User: The target is a bacterial EthD domain-containing protein: MAKSLLIALTSPASANSVEDFTTWYEETHIPEIRAVIPSVTEVSRYVLASVGNAGNDLPRFLAVYEIDDADPTAAEAALGAAMGAGQLTMTAALDGTVNPPVLQFFRGI
The starting binder is a nanobody: QVQLVESGGGLVQVGGSLRLSCVVSGSIFSKMVAGWYRQAPGKRREMVADIYSDGVTKYAGSVKGRFTISRDNAKKTSYLQMNNVKPEDTGVYYCRLSNFLSYWGQGTQVTVSS

Co-folded model of the target and the binder:
């Protein structure tokens, strides 16, 4: 396998924010990530199948970005630079405190 | 490198008003969350207000209706308008700029006197 991945685990700010969160993710966030990491070839989205207690746990979403490069180092550097330069649009619909975003790069094995 | 500089702090009488400013350099300001936090002596730093790129605002319950956050993207500046201030509003006010990372200013002192 000569590919690598970026995975992103995120939650909406509330149960009432899911629609705004989804719209931002698909129409703003993914396009911005594709622009920052041009080697992204495919993006797939998933929702966590095992939810916690009603009302206490926010929904959890996974985005998987397939990268047409076995070495994710350049993509990771580009994403870090974009964050530091303020190039990614933020939304009030994204939870940053209860279930903060987790972003991680993986190499194929 | 992102740099944030707060100004406008000082002494204000109970019930008075004060406007804080935060000028940002070294990044694209308009897409990030701009915010204000505060810390009283011996207490933890607490959120006061956030403003998002689309103009959505969030406030701590203790300041809602009294404080207003705003932003001027052309000037890369966020503002905190503090009205009807109370003694419990005394503290060091920090501007924050955030995305998946957070950036902080050095702080400006606000002291509410009777």
């Amino acid at each position: 396998m000569a590919k690598s991945l970026l995975i992103a685990l995120t939650s909406p700010a509330s149960a009432n924010s899911v629609e705004d969160f989804t719209t931002w993710y698909e129409e703003t966030h993914i396009p911005e990530i594709r622009a920052v990491i041009p080697s992204v070839t495919e993006v797939s989205r998933y929702v966590l199948a095992s939810v916690g207690n009603a009302g206490n746990d926010l929904p959890r979403f996974l985005a998987v970005y397939e990268i047409d490069d076995a070495d994710p180092t350049a993509a990771e550097a580009a994403l870090g630079a974009a964050m530091g330069a303020g190039q990614l649009t933020m939304t009030a619909a994204l939870d940053g405190t209860v279930n903060p975003p987790v972003l991680q790069f993986f190499r194929g094995i | 490198q992102v740099q944030l500089v707060e100004s406008g702090g000082g002494l204000v009488q109970v019930g008075g008003s004060l406007r804080l400013s935060c000028v940002v350099s070294g990044s694209i300001f308009s897409k990030m969350v701009a915010g204000w936090y505060r810390q009283a002596p011996g207490k933890r730093r607490e959120m006061v207000a956030d403003i998002y790129s689309d103009g959505v605002t969030k406030y701590a319950g203790s300041v809602k209706g009294r404080f207003t956050i705003s932003r001027d993207n052309a000037k890369k500046t966020s503002y905190l308008q503090m009205n009807n201030v109370k003694p419990e509003d005394t503290g060091v006010y920090y501007c924050r700029l955030s995305n998946f990372l957070s950036y902080w200013g050095q702080g400006t002192q606000v002291t509410v006197s009777s």
How does it sit on the target?

Expert: It lies along the target's M83 to L94 stretch, mostly loop. Numbering each chain sequentially, not by an antibody scheme, the binder's CDR1 follows the target's A85 to M90, CDR2 covers T91 and A92, and CDR3 sets F100 in a largely hydrophobic pocket. All structures and outcomes here are computed, and none has experimental support.

User: The binder's Y52 rests against the target's T91 and A92. What does Y52V do?

Expert: The variant ranks far worse, and the model cannot place it confidently. Valine is probably too short to cover that loop as a ring does.

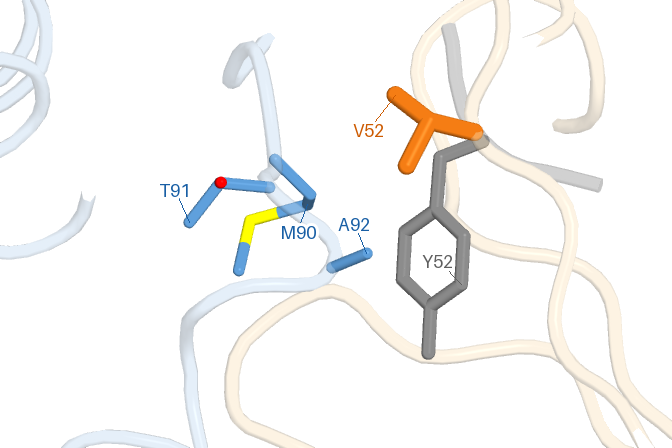
Y52V near the target's M90, T91 and A92, with the old side chain gray, the new one orange and target residues blue. Only one of the repeated predictions is pictured each time, with dashes for its possible hydrogen bonds; the text follows the consensus of the predictions, so the two can differ.

User: What about I28R with Y52H? The binder's I28 touches the target's A85 and G86, with a backbone hydrogen bond to A85.

Expert: This pair is much less likely to bind, by the model, and has no reliable pose. Either the long, charged arginine or the smaller, more polar ring could be responsible.

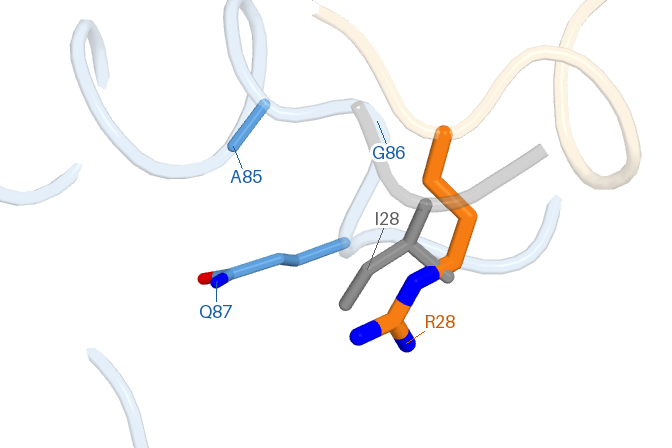
I28R beside the target's A85, G86 and Q87.

User: The binder's F100 contacts the target's H29, M83, L88, M90, L94, P101 and L103. How does F100I fare?

Expert: Far worse, with no convincing placement. Isoleucine is hydrophobic too, so the pocket seems to need phenylalanine's size and flat shape.

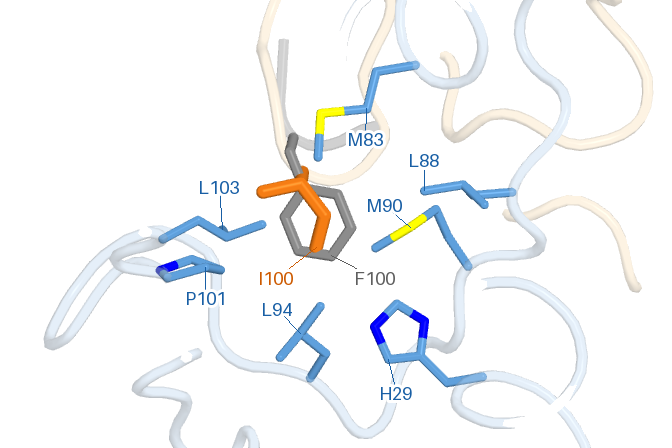
F100I among the target's H29, M83, L88, M90, L94, P101 and L103.

User: The binder's Y103 only grazes the target's M83 and G84. And Y103W?

Expert: It ranks far better and becomes the best design so far. W103 packs against both residues. Its broader ring likely reaches the methionine and the helix backbone that glycine leaves exposed.

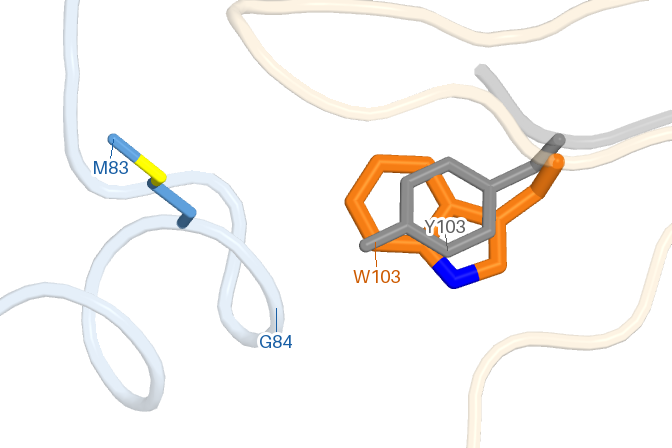
Y103W beside the target's M83 and G84.

User: With W103 in place, the binder's I28 still bonds to the target's A85 and touches G86. What does I28T change?

Expert: The ranking is about the same, so it is not kept. T28 retains those contacts and adds a hydrogen bond to A85's backbone, while the binder's S27 trades packing on A85 for a bond to G84's backbone. Gains and losses may cancel.

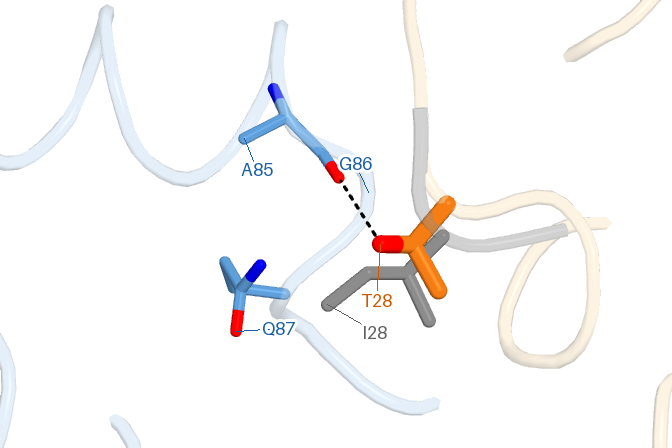
I28T near the target's A85, G86 and Q87.

User: The binder's N99 hydrogen-bonds to the target's M83 backbone and packs against M83 and M90. What happens with N99S?

Expert: The model finds it much less likely to bind. S99 keeps only M90. The binder's I28 picks up the target's Q87, but S27 loses A85 and F100 loses L103. Serine probably fills the space between the methionines too poorly.

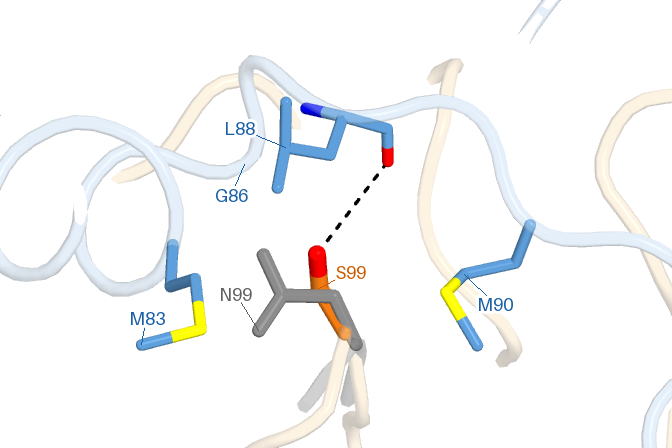
N99S with the target's M83, G86, L88 and M90.

User: The binder's S27 lies against the target's A85, and L101 against M83. How do S27G and L101F do together?

Expert: They rank far worse, without a dependable pose. Glycine may loosen CDR1, or phenylalanine may crowd the target's helix; this variant cannot separate the two.

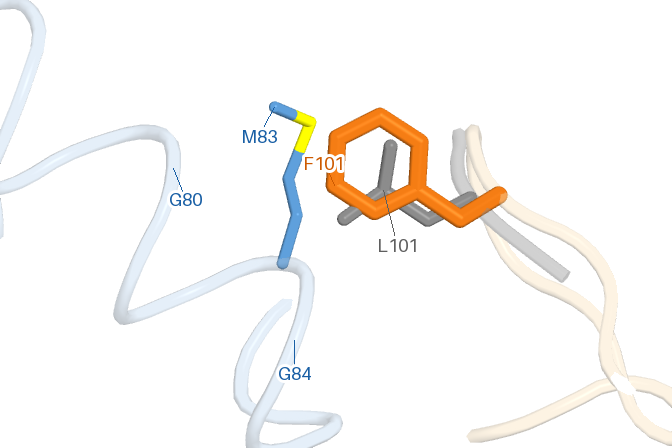
L101F near the target's G80, M83 and G84.

User: And Y52W with L101G, where the old residues touch the target's T91 and A92, and M83, respectively?

Expert: This variant ranks better, and both substitutions carry forward. W52 adds packing on the target's M90 and a hydrogen bond to T91's backbone. G101 hardly reaches M83, while the binder's V2 now meets G84. The larger ring or the extra room in CDR3 could help, but neither is tested alone.

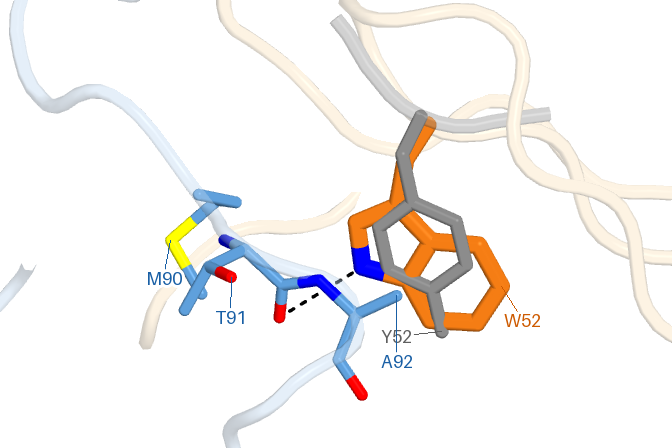
Y52W beside the target's M90, T91 and A92.

User: From there, what about W52Y with N99S, changing the ring on the target's M90 to A92 and the asparagine between M83 and M90?

Expert: The ranking drops a long way. Y52 gives up the target's M90 and the T91 bond. S99 keeps its hydrogen bond to M83 this time but loses the packing there. New contacts from the binder's I28 to Q87 and S53 to M90 apparently do not compensate, and the cost cannot be divided between the substitutions.

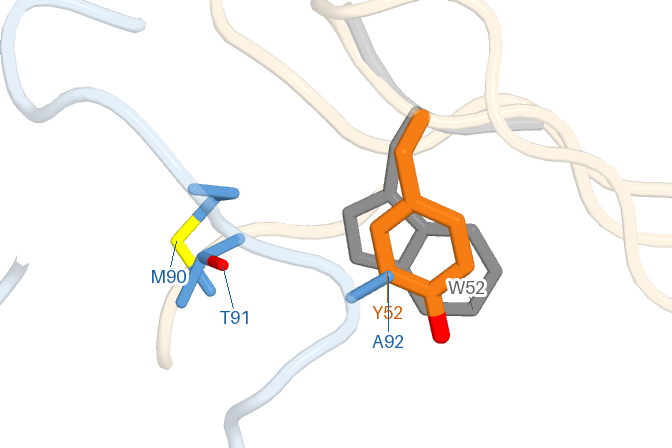
W52Y beside the target's M90, T91 and A92.

User: The binder's G26 skims the target's G84 and A85, and F100 fills the pocket. What do G26H and F100H give?

Expert: A variant far less likely to bind, by the model, with no settled pose. A polar histidine plausibly suits the oily pocket badly, though replacing the glycine could also hurt.

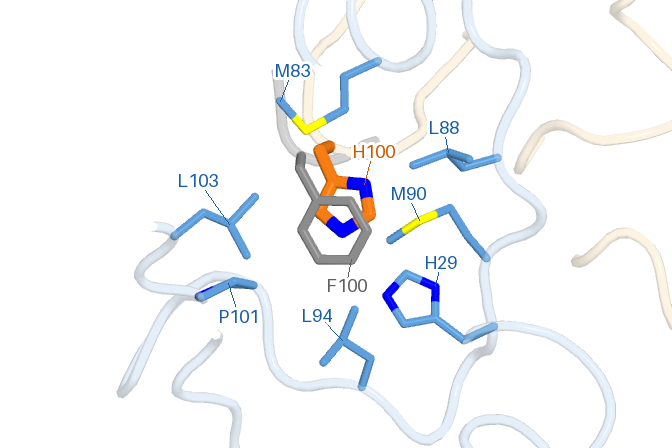
F100H among the target's H29, M83, L88, M90, L94, P101 and L103.

User: The binder's W103 packs against the target's M83 and G84. What if W103Y restores the tyrosine?

Expert: It ranks far worse. Y103 again makes only glancing contact, which supports the idea that this patch needs the larger ring.

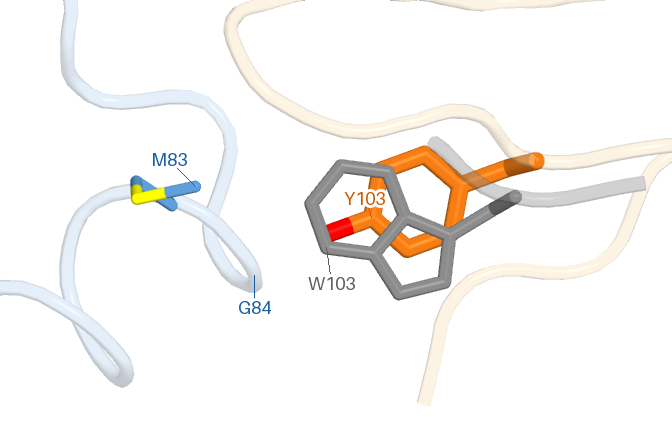
W103Y beside the target's M83 and G84.

User: How about G26T with F100I, at the glycine skirting the target's G84 and A85 and the phenylalanine in the pocket?

Expert: The pair falls far below the best design so far and yields no trustworthy pose. F100I does the same alone in the starting design, so little can be concluded about T26.

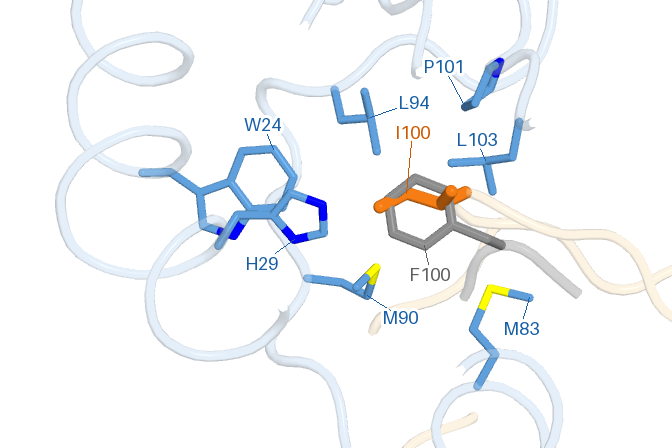
F100I among the target's W24, H29, M83, M90, L94, P101 and L103.

User: The binder's S53 by now only brushes the target's T89 and M90. What does S53G do?

Expert: The model rates it more likely to bind, making it the best design so far. G53 has no steady contact with the target, so contacts do not explain the gain. Glycine may let CDR2 turn more comfortably beside W52.

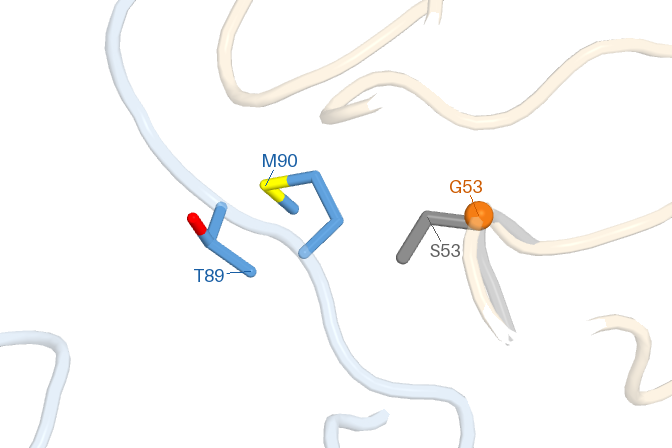
S53G near the target's T89 and M90.

User: The binder's K31 forms a salt bridge with the target's E32, hydrogen-bonds to the backbones of Q87 and M90, and packs along Q87 to T89. And K31L?

Expert: It ranks far worse, and no confident pose emerges. Leucine lacks lysine's reach and charged tip, which probably hold CDR1 to both the helix and the loop.

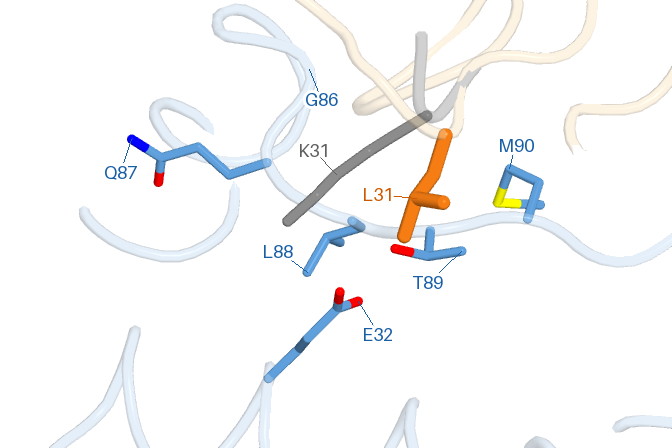
K31L laid onto the earlier design's pose, with the target's E32 and G86 to M90.

User: The binder's V33 sits against the target's M90, and G101 scarcely meets M83. How does V33M with G101L compare?

Expert: It is less likely to bind, by the model. M33 mostly loses the target's M90, while L101 regains M83. The binder's K58 gains a bond to A92's backbone, and V2 leaves G84. Compact valine may fit better, but either substitution could carry the cost.

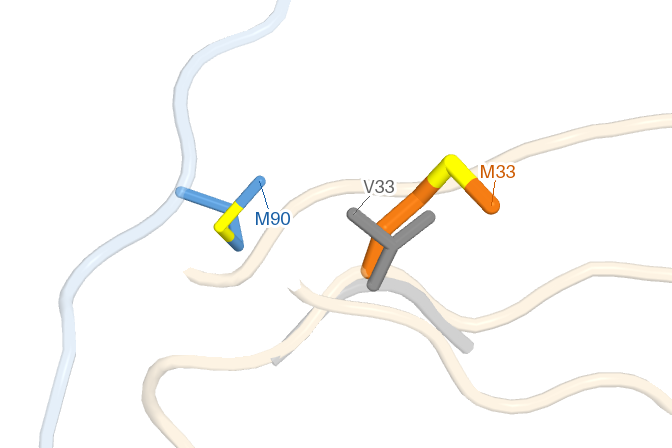
V33M beside the target's M90.

User: What about W103Q, in place of the ring on the target's M83 and G84?

Expert: That ranks worse. Q103 hydrogen-bonds to G84's backbone but loses the packing. The binder's N99 gains the target's G86 and L88, while V2, S27 and I28 each lose a packing contact. A polar bond seems a poor exchange for tryptophan's broad face.

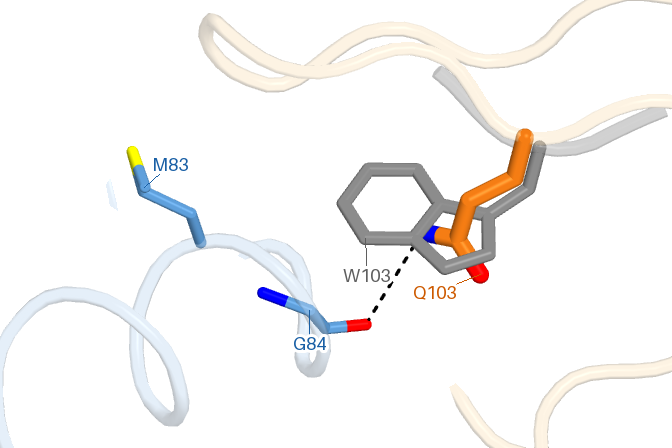
W103Q beside the target's M83 and G84.

User: And N99M, replacing the asparagine that bonds to the target's M83 and touches M90?

Expert: The model makes it far less likely to bind and cannot position it reliably. Methionine is longer and lacks the amide. Taken with N99S, this suggests the site needs both a particular size and polarity.

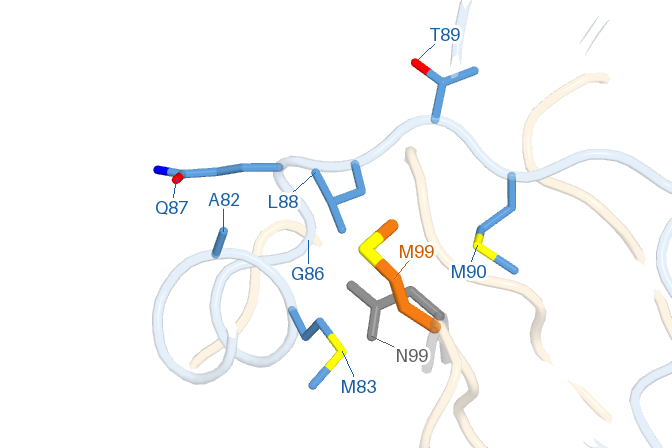
N99M with the target's A82, M83 and G86 to M90.

User: The binder's S27 rests on the target's A85. What does S27G do alone?

Expert: It ranks far worse. G27 nearly loses the target's A85, the binder's I28 loses its A85 bond and G86 contact, and V2 leaves G84, though N99 gains G86 and L88. Serine probably steadies this part of CDR1.

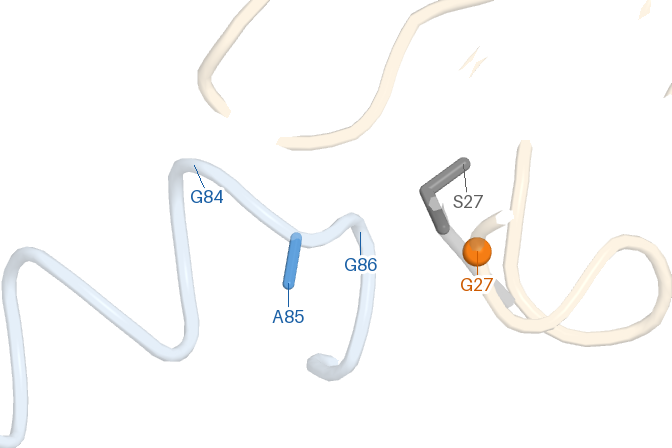
S27G near the target's G84, A85 and G86.

User: The binder's I28 bonds to the target's A85 and touches G86. How does I28S fare?

Expert: The ranking is essentially unchanged, and I28 stays. S28 keeps both contacts and adds a bond to A85's backbone. The binder's S27 swaps packing on A85 for bonds to G84 and G86, and K31 loses its Q87 bond. As with threonine, position 28 seems to work mainly through its backbone.

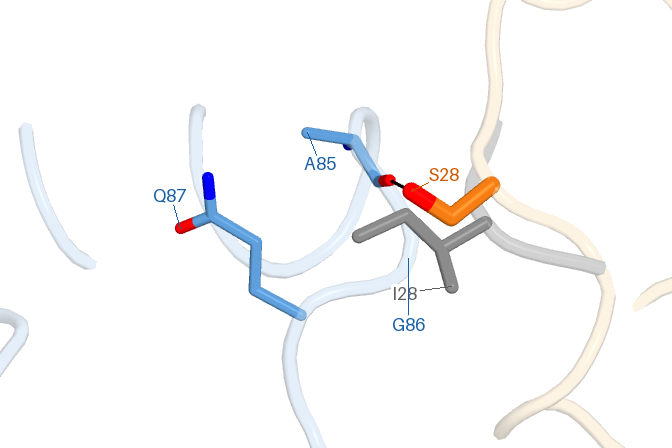
I28S near the target's A85, G86 and Q87.

User: Which design is best overall?

Expert: The one carrying Y52W, S53G, L101G and Y103W, which ranks far better than the start and has a confidently predicted interface: QVQLVESGGGLVQVGGSLRLSCVVSGSIFSKMVAGWYRQAPGKRREMVADIWGDGVTKYAGSVKGRFTISRDNAKKTSYLQMNNVKPEDTGVYYCRLSNFGSWWGQGTQVTVSS

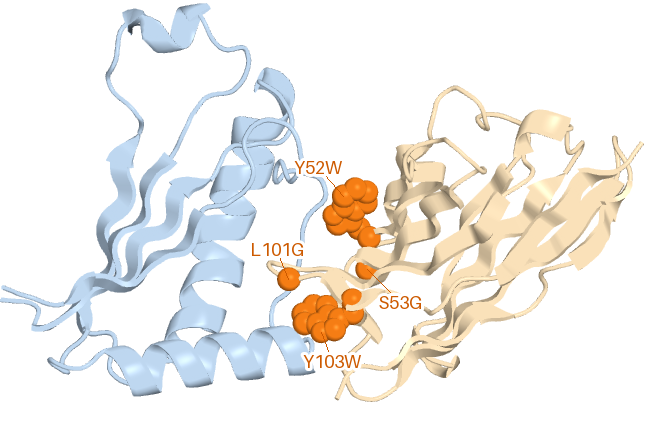
The final complex, with the target pale blue, the binder pale orange and side chains that differ from the start as orange spheres.

User: What does this target want from a binder?

Expert: The predictions favor aromatic anchors: the binder's F100 in the pocket, W103 on the target's M83 and G84, and a large ring at 52 over M90 to A92. Around them, they favor the binder's K31 pairing with the target's E32, N99 between the two methionines, and S27 against A85.

Position 28 tolerates isoleucine, threonine or serine, and glycine is favored at 53. W52, G101 and V33 belong to the best design, though their separate contributions are uncertain.

The predictions argue against shrinking the aromatic anchors, making 31 or 99 hydrophobic, shortening 99, or placing glycine at 27. Extra hydrogen bonds to the target's backbone bring no predicted gain here when packing is lost in exchange.